Scientist: The target is the bacterial regulatory protein MarR: MNSNTKQTMRTFMALVERIANGKMSVLHVNSDGIDFYRGEIHMIKVIGDHPGISSSGIAHHFGITRGVVHKTLLKLEEKECVRKQPDPENASKHQLFLTSKGEAAYEAHEEYHNQHDSKLYAFLQSLNDDEAKAIQDFLNHARSMVEKHF

The starting binder is a nanobody of 125 residues: EVQLLESGGGLVQPGGSLRLSCAASGRTPGLYRIGWFRQAPGKGREFVATISGITGRTYYGDSVKGRFTISRDNSKNTAYLQMNSLRAEDTAVYYCAADTRRRYIFNLPDLYDYWGQGTQVTVSS

Folding the sequences together gives this model.
Amino acid sequence: MNSNTKQTMRTFMALVERIANGKMSVLHVNSDGIDFYRGEIHMIKVIGDHPGISSSGIAHHFGITRGVVHKTLLKLEEKECVRKQPDPENASKHQLFLTSKGEAAYEAHEEYHNQHDSKLYAFLQSLNDDEAKAIQDFLNHARSMVEKHF
Amino acid sequence: EVQLLESGGGLVQPGGSLRLSCAASGRTPGLYRIGWFRQAPGKGREFVATISGITGRTYYGDSVKGRFTISRDNSKNTAYLQMNSLRAEDTAVYYCAADTRRRYIFNLPDLYDYWGQGTQVTVSS
């Protein structure tokens, strides 16, 4: 195994460990004067990306229990960032949507990431097709490896 | 399909003002963002400004912040770029761009789905 391959795998595993060991933190997204914890703002993002998603869909997305999703949704409802409506195809379920306050929080989070993550996107956009495919192939193999171990 | 038509470019003296318009037409309910980029000769496209059609939040490139104002009339599907205190370095072709999907990043040209033909702005004494 050459030195570049060893370094790539070392860097990837270090990234995975940092993500796994990361602490929840308060993300001060000052949308309409409301602060959000990281879990709250990420749930706003998922609901904004998937209008009409159910609480079980959110649980599946994050790999967490529906009880944890429920606790976070109650906080977001208290902050008036999400609304529910009955699912027209299954009245025992609810569809979730962002309110106007939720949309403002979504876009404040988008701005935060635009300021901090744009260098990564610029790097990816600078790649030719072969380079981009190699990175995508690596990430697909890595995802498959993770799914088999969990 | 979306079509974007810029207008309002021209020749102006330093310190002057111009207002650019970008009219969107076609089947485009719910354009997420309309933005402006500019390209001076021999340079890449530089981010100028963007506005959300959902919240009206605006963002500006550092070189134009405080001098340019983006606005949007959703009833007309039209965005405006008011350019004040123009300088020679503002000389460029200005492109309107539209994003119909929610995107993580909004200041990179490759992430906008639709583009206008461009309108020339020239700032010269």

How does it sit on the target?

Colleague: All structures and binding outcomes here are computer predictions, not measurements. Numbering runs sequentially along each chain, without an antibody scheme.

The nanobody lies along a largely helical surface. Its CDR1 and CDR2 loops face an acidic patch, where binder R33 and R57 form salt bridges with target E110 and E111, and binder S52 and T55 hydrogen bond to target E107. In CDR3, R102 pairs with target E103, while Y104, I105 and F106 cover the target's surface from E110 to Y121. Farther along, binder L108 and D110 rest against target Y121 and Q125, respectively.

Scientist: What does R57W do in CDR2?

Colleague: It scores below the starting design, which remains the current lead. Arginine lies against target A108 and pairs with E111, whereas the tryptophan variant cannot be placed reliably. A bulky neutral ring is probably a poor substitute for a positive charge beside that glutamate.

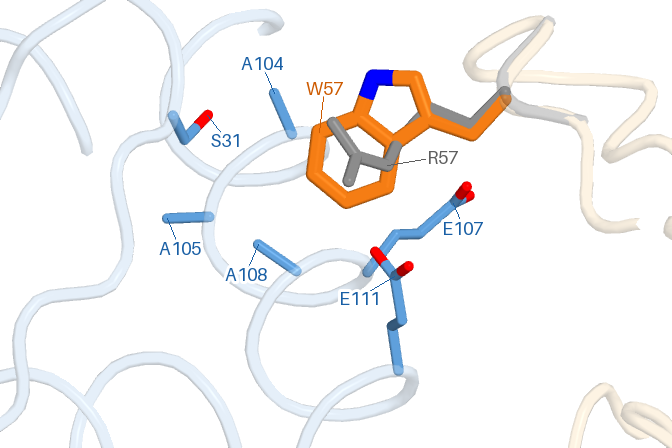
R57W is laid onto the earlier pose near target A108 and E111, with the old side chain gray, the new one orange and target residues blue. The close-ups each come from a single predicted structure, whose polar contacts are dashed; the text counts only contacts that most of the models share.

Scientist: And I105L, in CDR3?

Colleague: That mutation is predicted to boost binding and is carried forward. Both side chains touch target N114 and Y121, but leucine meets S118 where isoleucine meets D117. They are equally large and similarly hydrophobic, so branching farther from the backbone may simply fit this helix better.

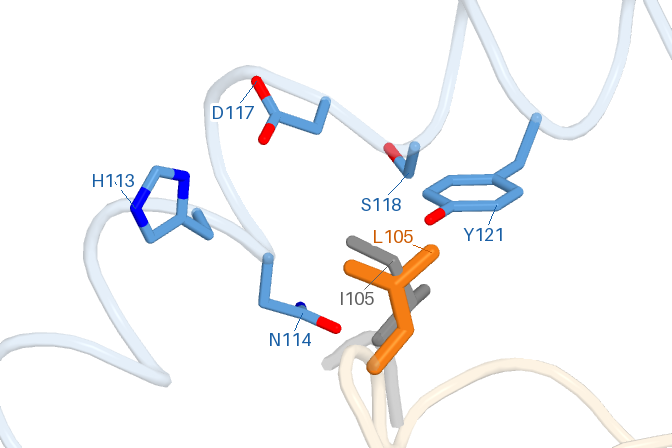
I105L is shown with target N114, D117, S118 and Y121.

Scientist: How does G53L+R101K+L111F fare?

Colleague: It scores above the current lead and replaces it. Binder positions 53 in CDR2 and 101 in CDR3 have no lasting target contact before or after. At CDR3 position 111, phenylalanine reaches target Y121, which leucine does not steadily touch, and binder D110 gains packing and a hydrogen bond with that tyrosine. The aromatic contact is a plausible cause, though no mutation is tested alone.

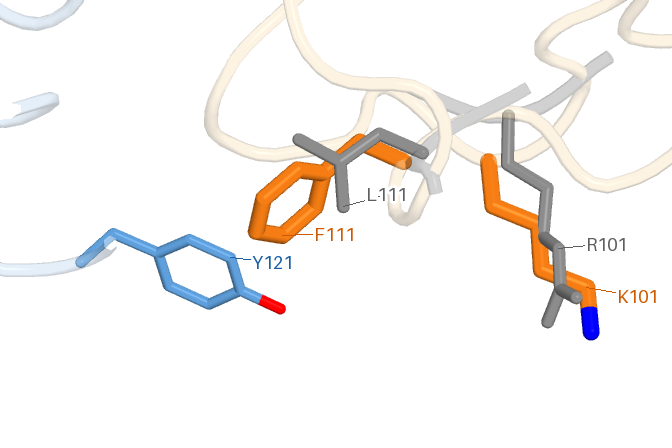
L111F and R101K are shown with target Y121.

Scientist: What happens with R57Q?

Colleague: Predicted binding diminishes sharply, so arginine stays. In the current lead it rests on target E107 and forms a salt bridge with E111; with glutamine, no dependable binding arrangement emerges. Since both a polar and an aromatic neutral replacement lose ground, the charge probably matters.

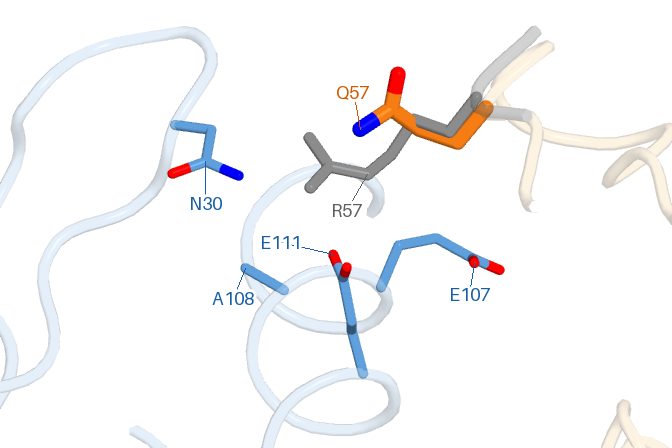
R57Q is shown near target E107, A108 and E111.

Scientist: What about Y104S+F111W, both in CDR3?

Colleague: The pair scores below the current lead and is dropped. Binder Y104 lies against target H113 and D117 and hydrogen bonds to the latter, while serine touches only target E110. Tryptophan keeps phenylalanine's contact with target Y121. Elsewhere, binder Y32 loses target E107 and E110. Removing the long tyrosine side chain looks costly, but tryptophan could contribute too.

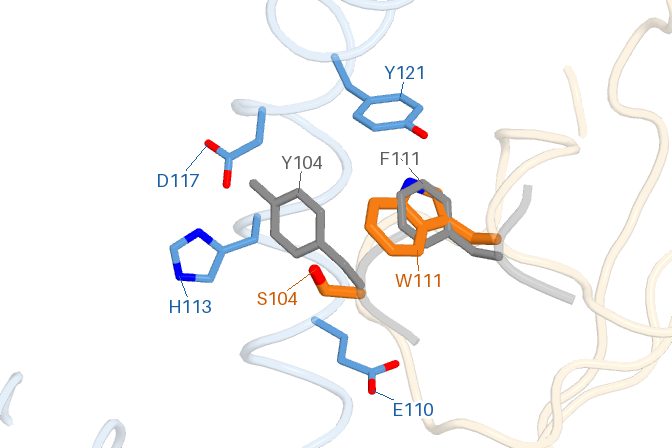
Y104S+F111W is shown with target E110, H113, D117 and Y121.

Scientist: Where does I54R+L105N+F106R land?

Colleague: It scores far below the current lead, which stands. Beforehand, I54 in CDR2 touches target E103. In CDR3, L105 meets target N114, D117 and Y121, and F106 covers target E110, E111 and N114, with a backbone hydrogen bond to N114. The variant has no trustworthy placement, so its contacts are unknown. Making these hydrophobic side chains polar may remove packing that extra positive charge cannot replace.

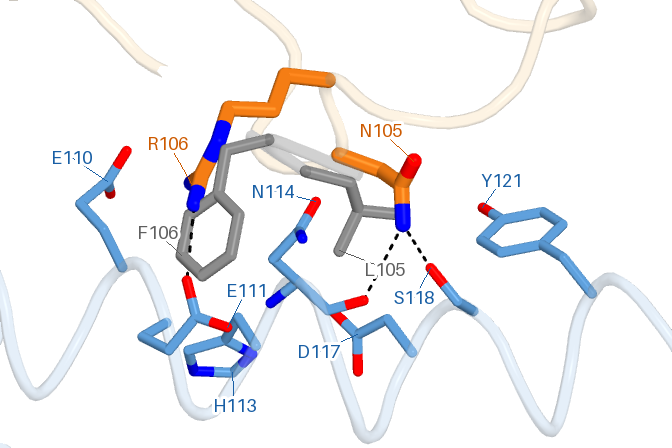
L105N and F106R are shown with target E110, E111, N114, D117 and Y121.

Scientist: What comes of R103S+L108F in CDR3?

Colleague: This trial is predicted to boost binding, and both mutations join the current lead. Binder position 103 only grazes target E110 either way. Leucine at 108 touches just target Y121, but phenylalanine spreads across S118, Y121, A122 and Q125.

The neighbors adjust too. Binder Y104 gains packing with target E110 and N114 and a backbone hydrogen bond to N114, while binder R33, L105 and F106 lose contacts with target E107, N114 and E110, respectively. The broad ring probably helps, although its effect is not separated from the serine's.

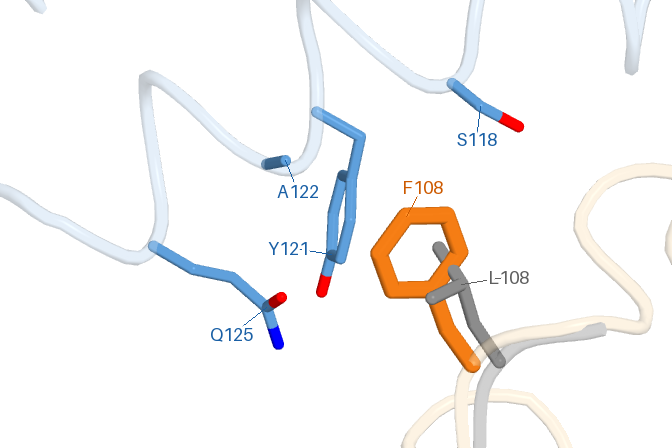
L108F is shown with target S118, Y121, A122 and Q125.

Scientist: And F108I?

Colleague: Isoleucine scores below phenylalanine, which is retained. It keeps target Y121 but gives up S118, A122 and Q125, much like the original leucine. This single mutation suggests that the site favors the reach and flat face of a ring over hydrophobicity alone.

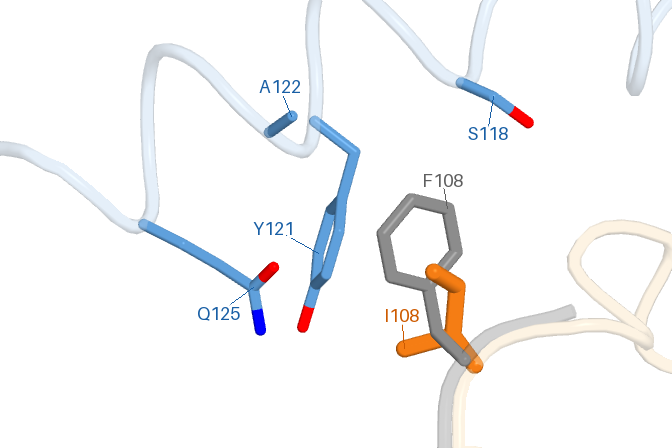
F108I is shown beside target S118, Y121, A122 and Q125.

Scientist: How does I54T+L105P+F108H compare?

Colleague: It is predicted to diminish binding greatly and is set aside. Threonine preserves the contact with target E103. Proline keeps target Y121 but loses D117, and histidine touches target Y121 and Q125, hydrogen bonding to Q125, while losing S118 and A122. Binder Y104 and N107 also lose hydrogen bonds to target N114, despite new contacts elsewhere. Proline may distort CDR3 by restricting its backbone, though the mutations' effects cannot be separated.

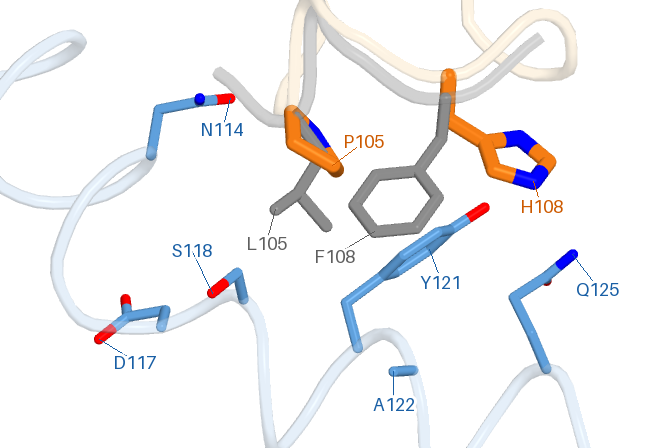
F108H and L105P are shown with target N114, D117, S118, Y121, A122 and Q125.

Scientist: What does Y32H do in CDR1?

Colleague: It scores about level with the current lead, so tyrosine stays. Binder Y32 touches target E107 and hydrogen bonds to E110, while histidine makes no persistent contact. Binder R57 also loses target E107, but binder R102 gains a salt bridge to it, which may compensate.

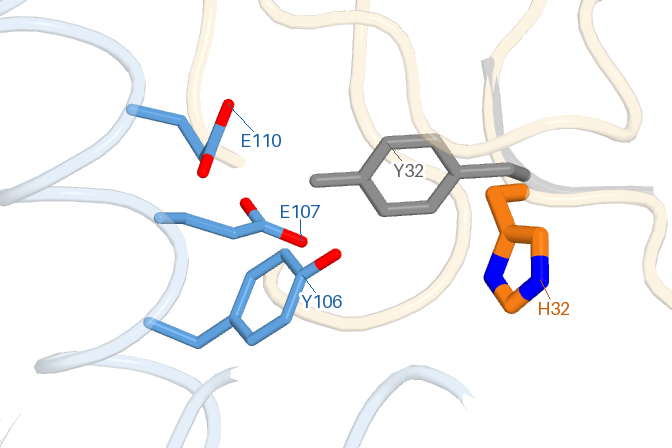
Y32H is shown with target Y106, E107 and E110.

Scientist: What is the result for T55K+Y104N?

Colleague: That variant scores far below the current lead and is not kept. In CDR2, lysine forms a salt bridge with target E103 but gives up threonine's packing and its hydrogen bond to target E107. Asparagine at 104 preserves the hydrogen bonds to target N114 and D117, yet loses tyrosine's packing along E110, H113, N114 and D117. Together with the serine variant, this suggests that the ring matters, though neither trial isolates it.

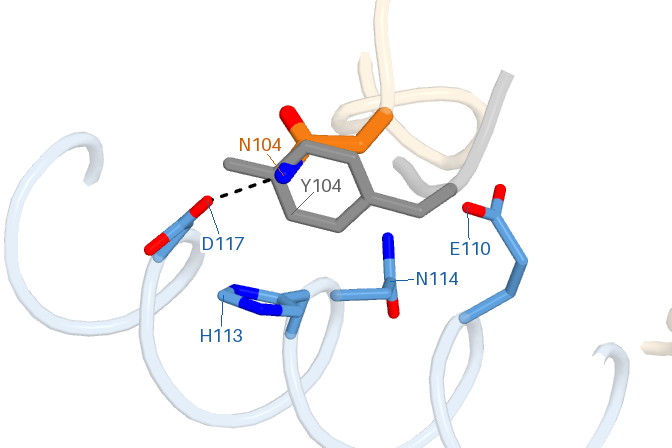
Y104N is shown with target E110, H113, N114 and D117.

Scientist: And D110F in CDR3?

Colleague: Binding is predicted to diminish, so aspartate remains. It hydrogen bonds to target Y121 and Q125, whereas phenylalanine merely brushes Y121. Binder L105 also loses target D117. This position seems to favor a hydrogen bond acceptor, which phenylalanine's side chain lacks.

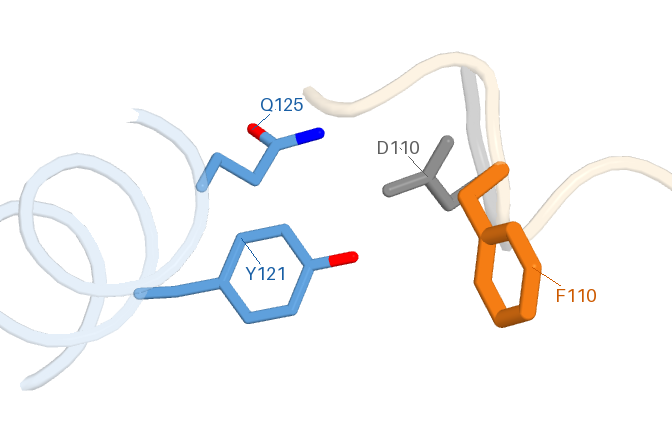
D110F is shown with target Y121 and Q125.

Scientist: How does Y32F turn out?

Colleague: Predicted binding is essentially unchanged, and the current lead stays. Like histidine, phenylalanine loses tyrosine's contacts with target E107 and E110. Binder R33 also loses its salt bridge to target E110, while binder R57 picks up target A108. Both replacements suggest that this tyrosine's contacts are dispensable.

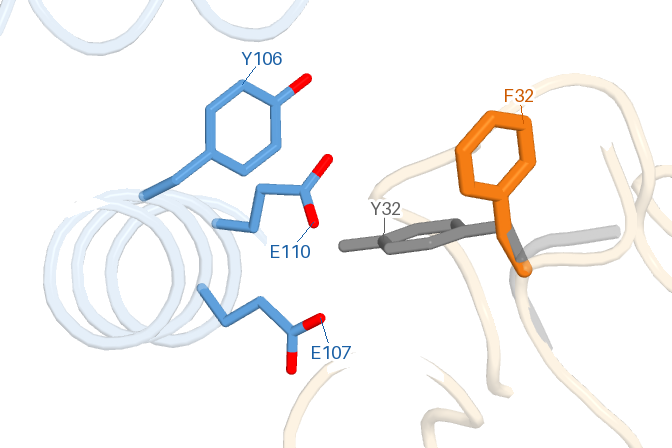
Y32F is shown near target Y106, E107 and E110.

Scientist: What about S103Y+L105Y+F111L, all in CDR3?

Colleague: The combination scores far below the current lead and is discarded. Binder position 103 still only skims target E110, and leucine at 111 retains target Y121. Tyrosine at 105 adds target H113 and S118 to D117 and Y121. However, binder Y104 loses its hydrogen bonds to target N114 and D117 and now touches target K45. The larger residue at 105 may displace its neighbor, so extra contacts at one position need not help the whole loop.

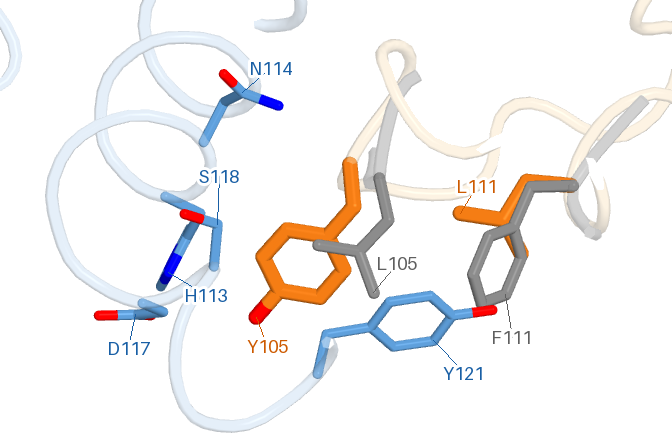
L105Y and F111L are shown with target H113, N114, D117, S118 and Y121.

Scientist: What follows from S52T+I54L+F106R?

Colleague: It is predicted to diminish binding steeply, leaving the current lead in place. Threonine loses serine's hydrogen bond to target E107, and binder position 54 leaves target E103 for faint contact with D49 and H50. Arginine at 106 keeps target N114 and replaces packing against target E111 with a salt bridge. The whole nanobody shifts, bringing CDR2 toward target G48, D49 and P51. The new charge pair apparently cannot offset the disturbance, whose source among these mutations is uncertain.

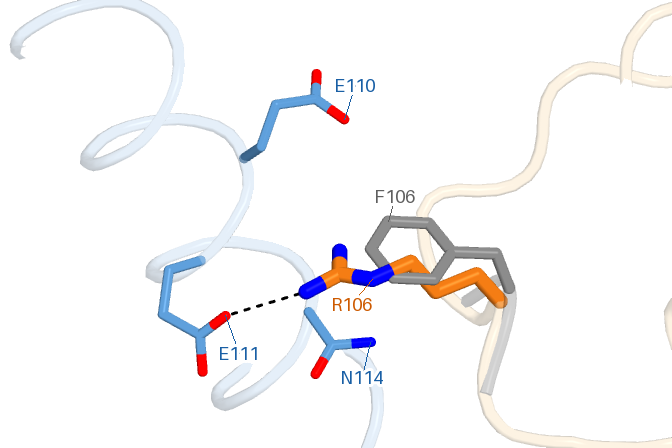
F106R is shown with target E110, E111 and N114, with the old binder laid onto the new pose.

Scientist: And Y59W in CDR2?

Colleague: It scores about the same as the current lead and is not adopted. Either ring lies against target E111, and binder R57 gains a contact with target A108. The larger ring seems to fit without offering an advantage.

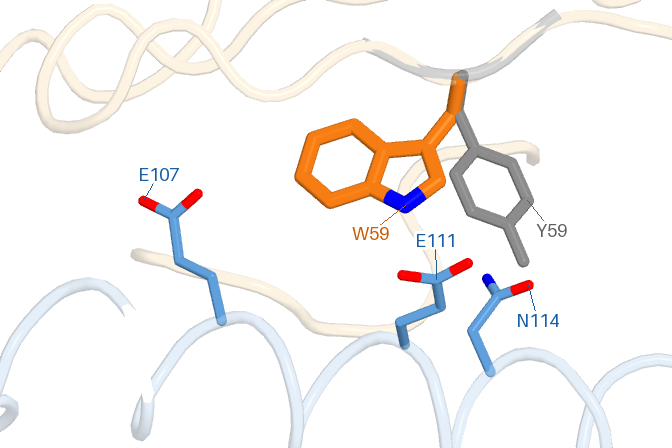
Y59W is shown with target E107, E111 and N114.

Scientist: Which design is best overall?

Colleague: The one carrying G53L+R101K+R103S+I105L+L108F+L111F scores far above the start, with moderate confidence in its predicted interface. Its sequence is: EVQLLESGGGLVQPGGSLRLSCAASGRTPGLYRIGWFRQAPGKGREFVATISLITGRTYYGDSVKGRFTISRDNSKNTAYLQMNSLRAEDTAVYYCAADTKRSYLFNFPDFYDYWGQGTQVTVSS

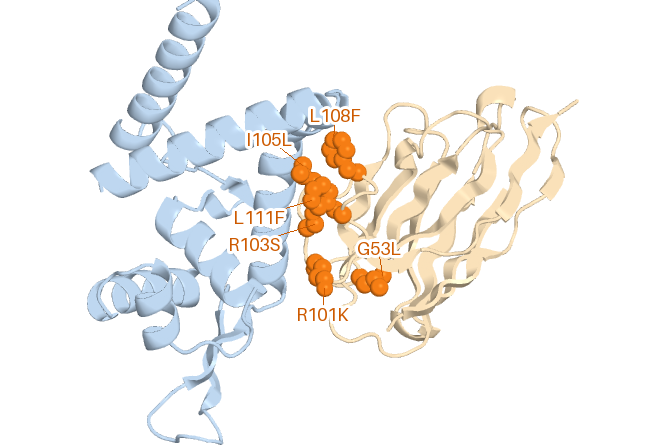
The final complex is shown with the target pale blue, the binder pale orange and side chains that differ from the start as orange spheres.

Scientist: What does this target want from a binder?

Colleague: At the acidic patch, the predictions favor well-placed positive charges and hydrogen bond donors. The clearest case is binder R57 against target E111, accompanied by binder R102 at target E103 and binder S52 and T55 at target E107.

Along the adjoining helical surface, they favor close CDR3 packing: aromatic Y104 and F106, leucine at 105, and a loop shape that preserves hydrogen bonds to target N114 and D117. Around target Y121, the preferred arrangement has phenylalanines at binder 108 and 111, with firmer evidence for 108, and a hydrogen-bonding aspartate at 110. Binder positions 32 and 59 tolerate the other rings tried.

The predictions argue against neutralizing binder R57, trading F108 for an aliphatic residue or making D110 hydrophobic. Less directly, the combined mutations caution against shrinking Y104, putting arginine at 106, or placing proline, asparagine or tyrosine at 105.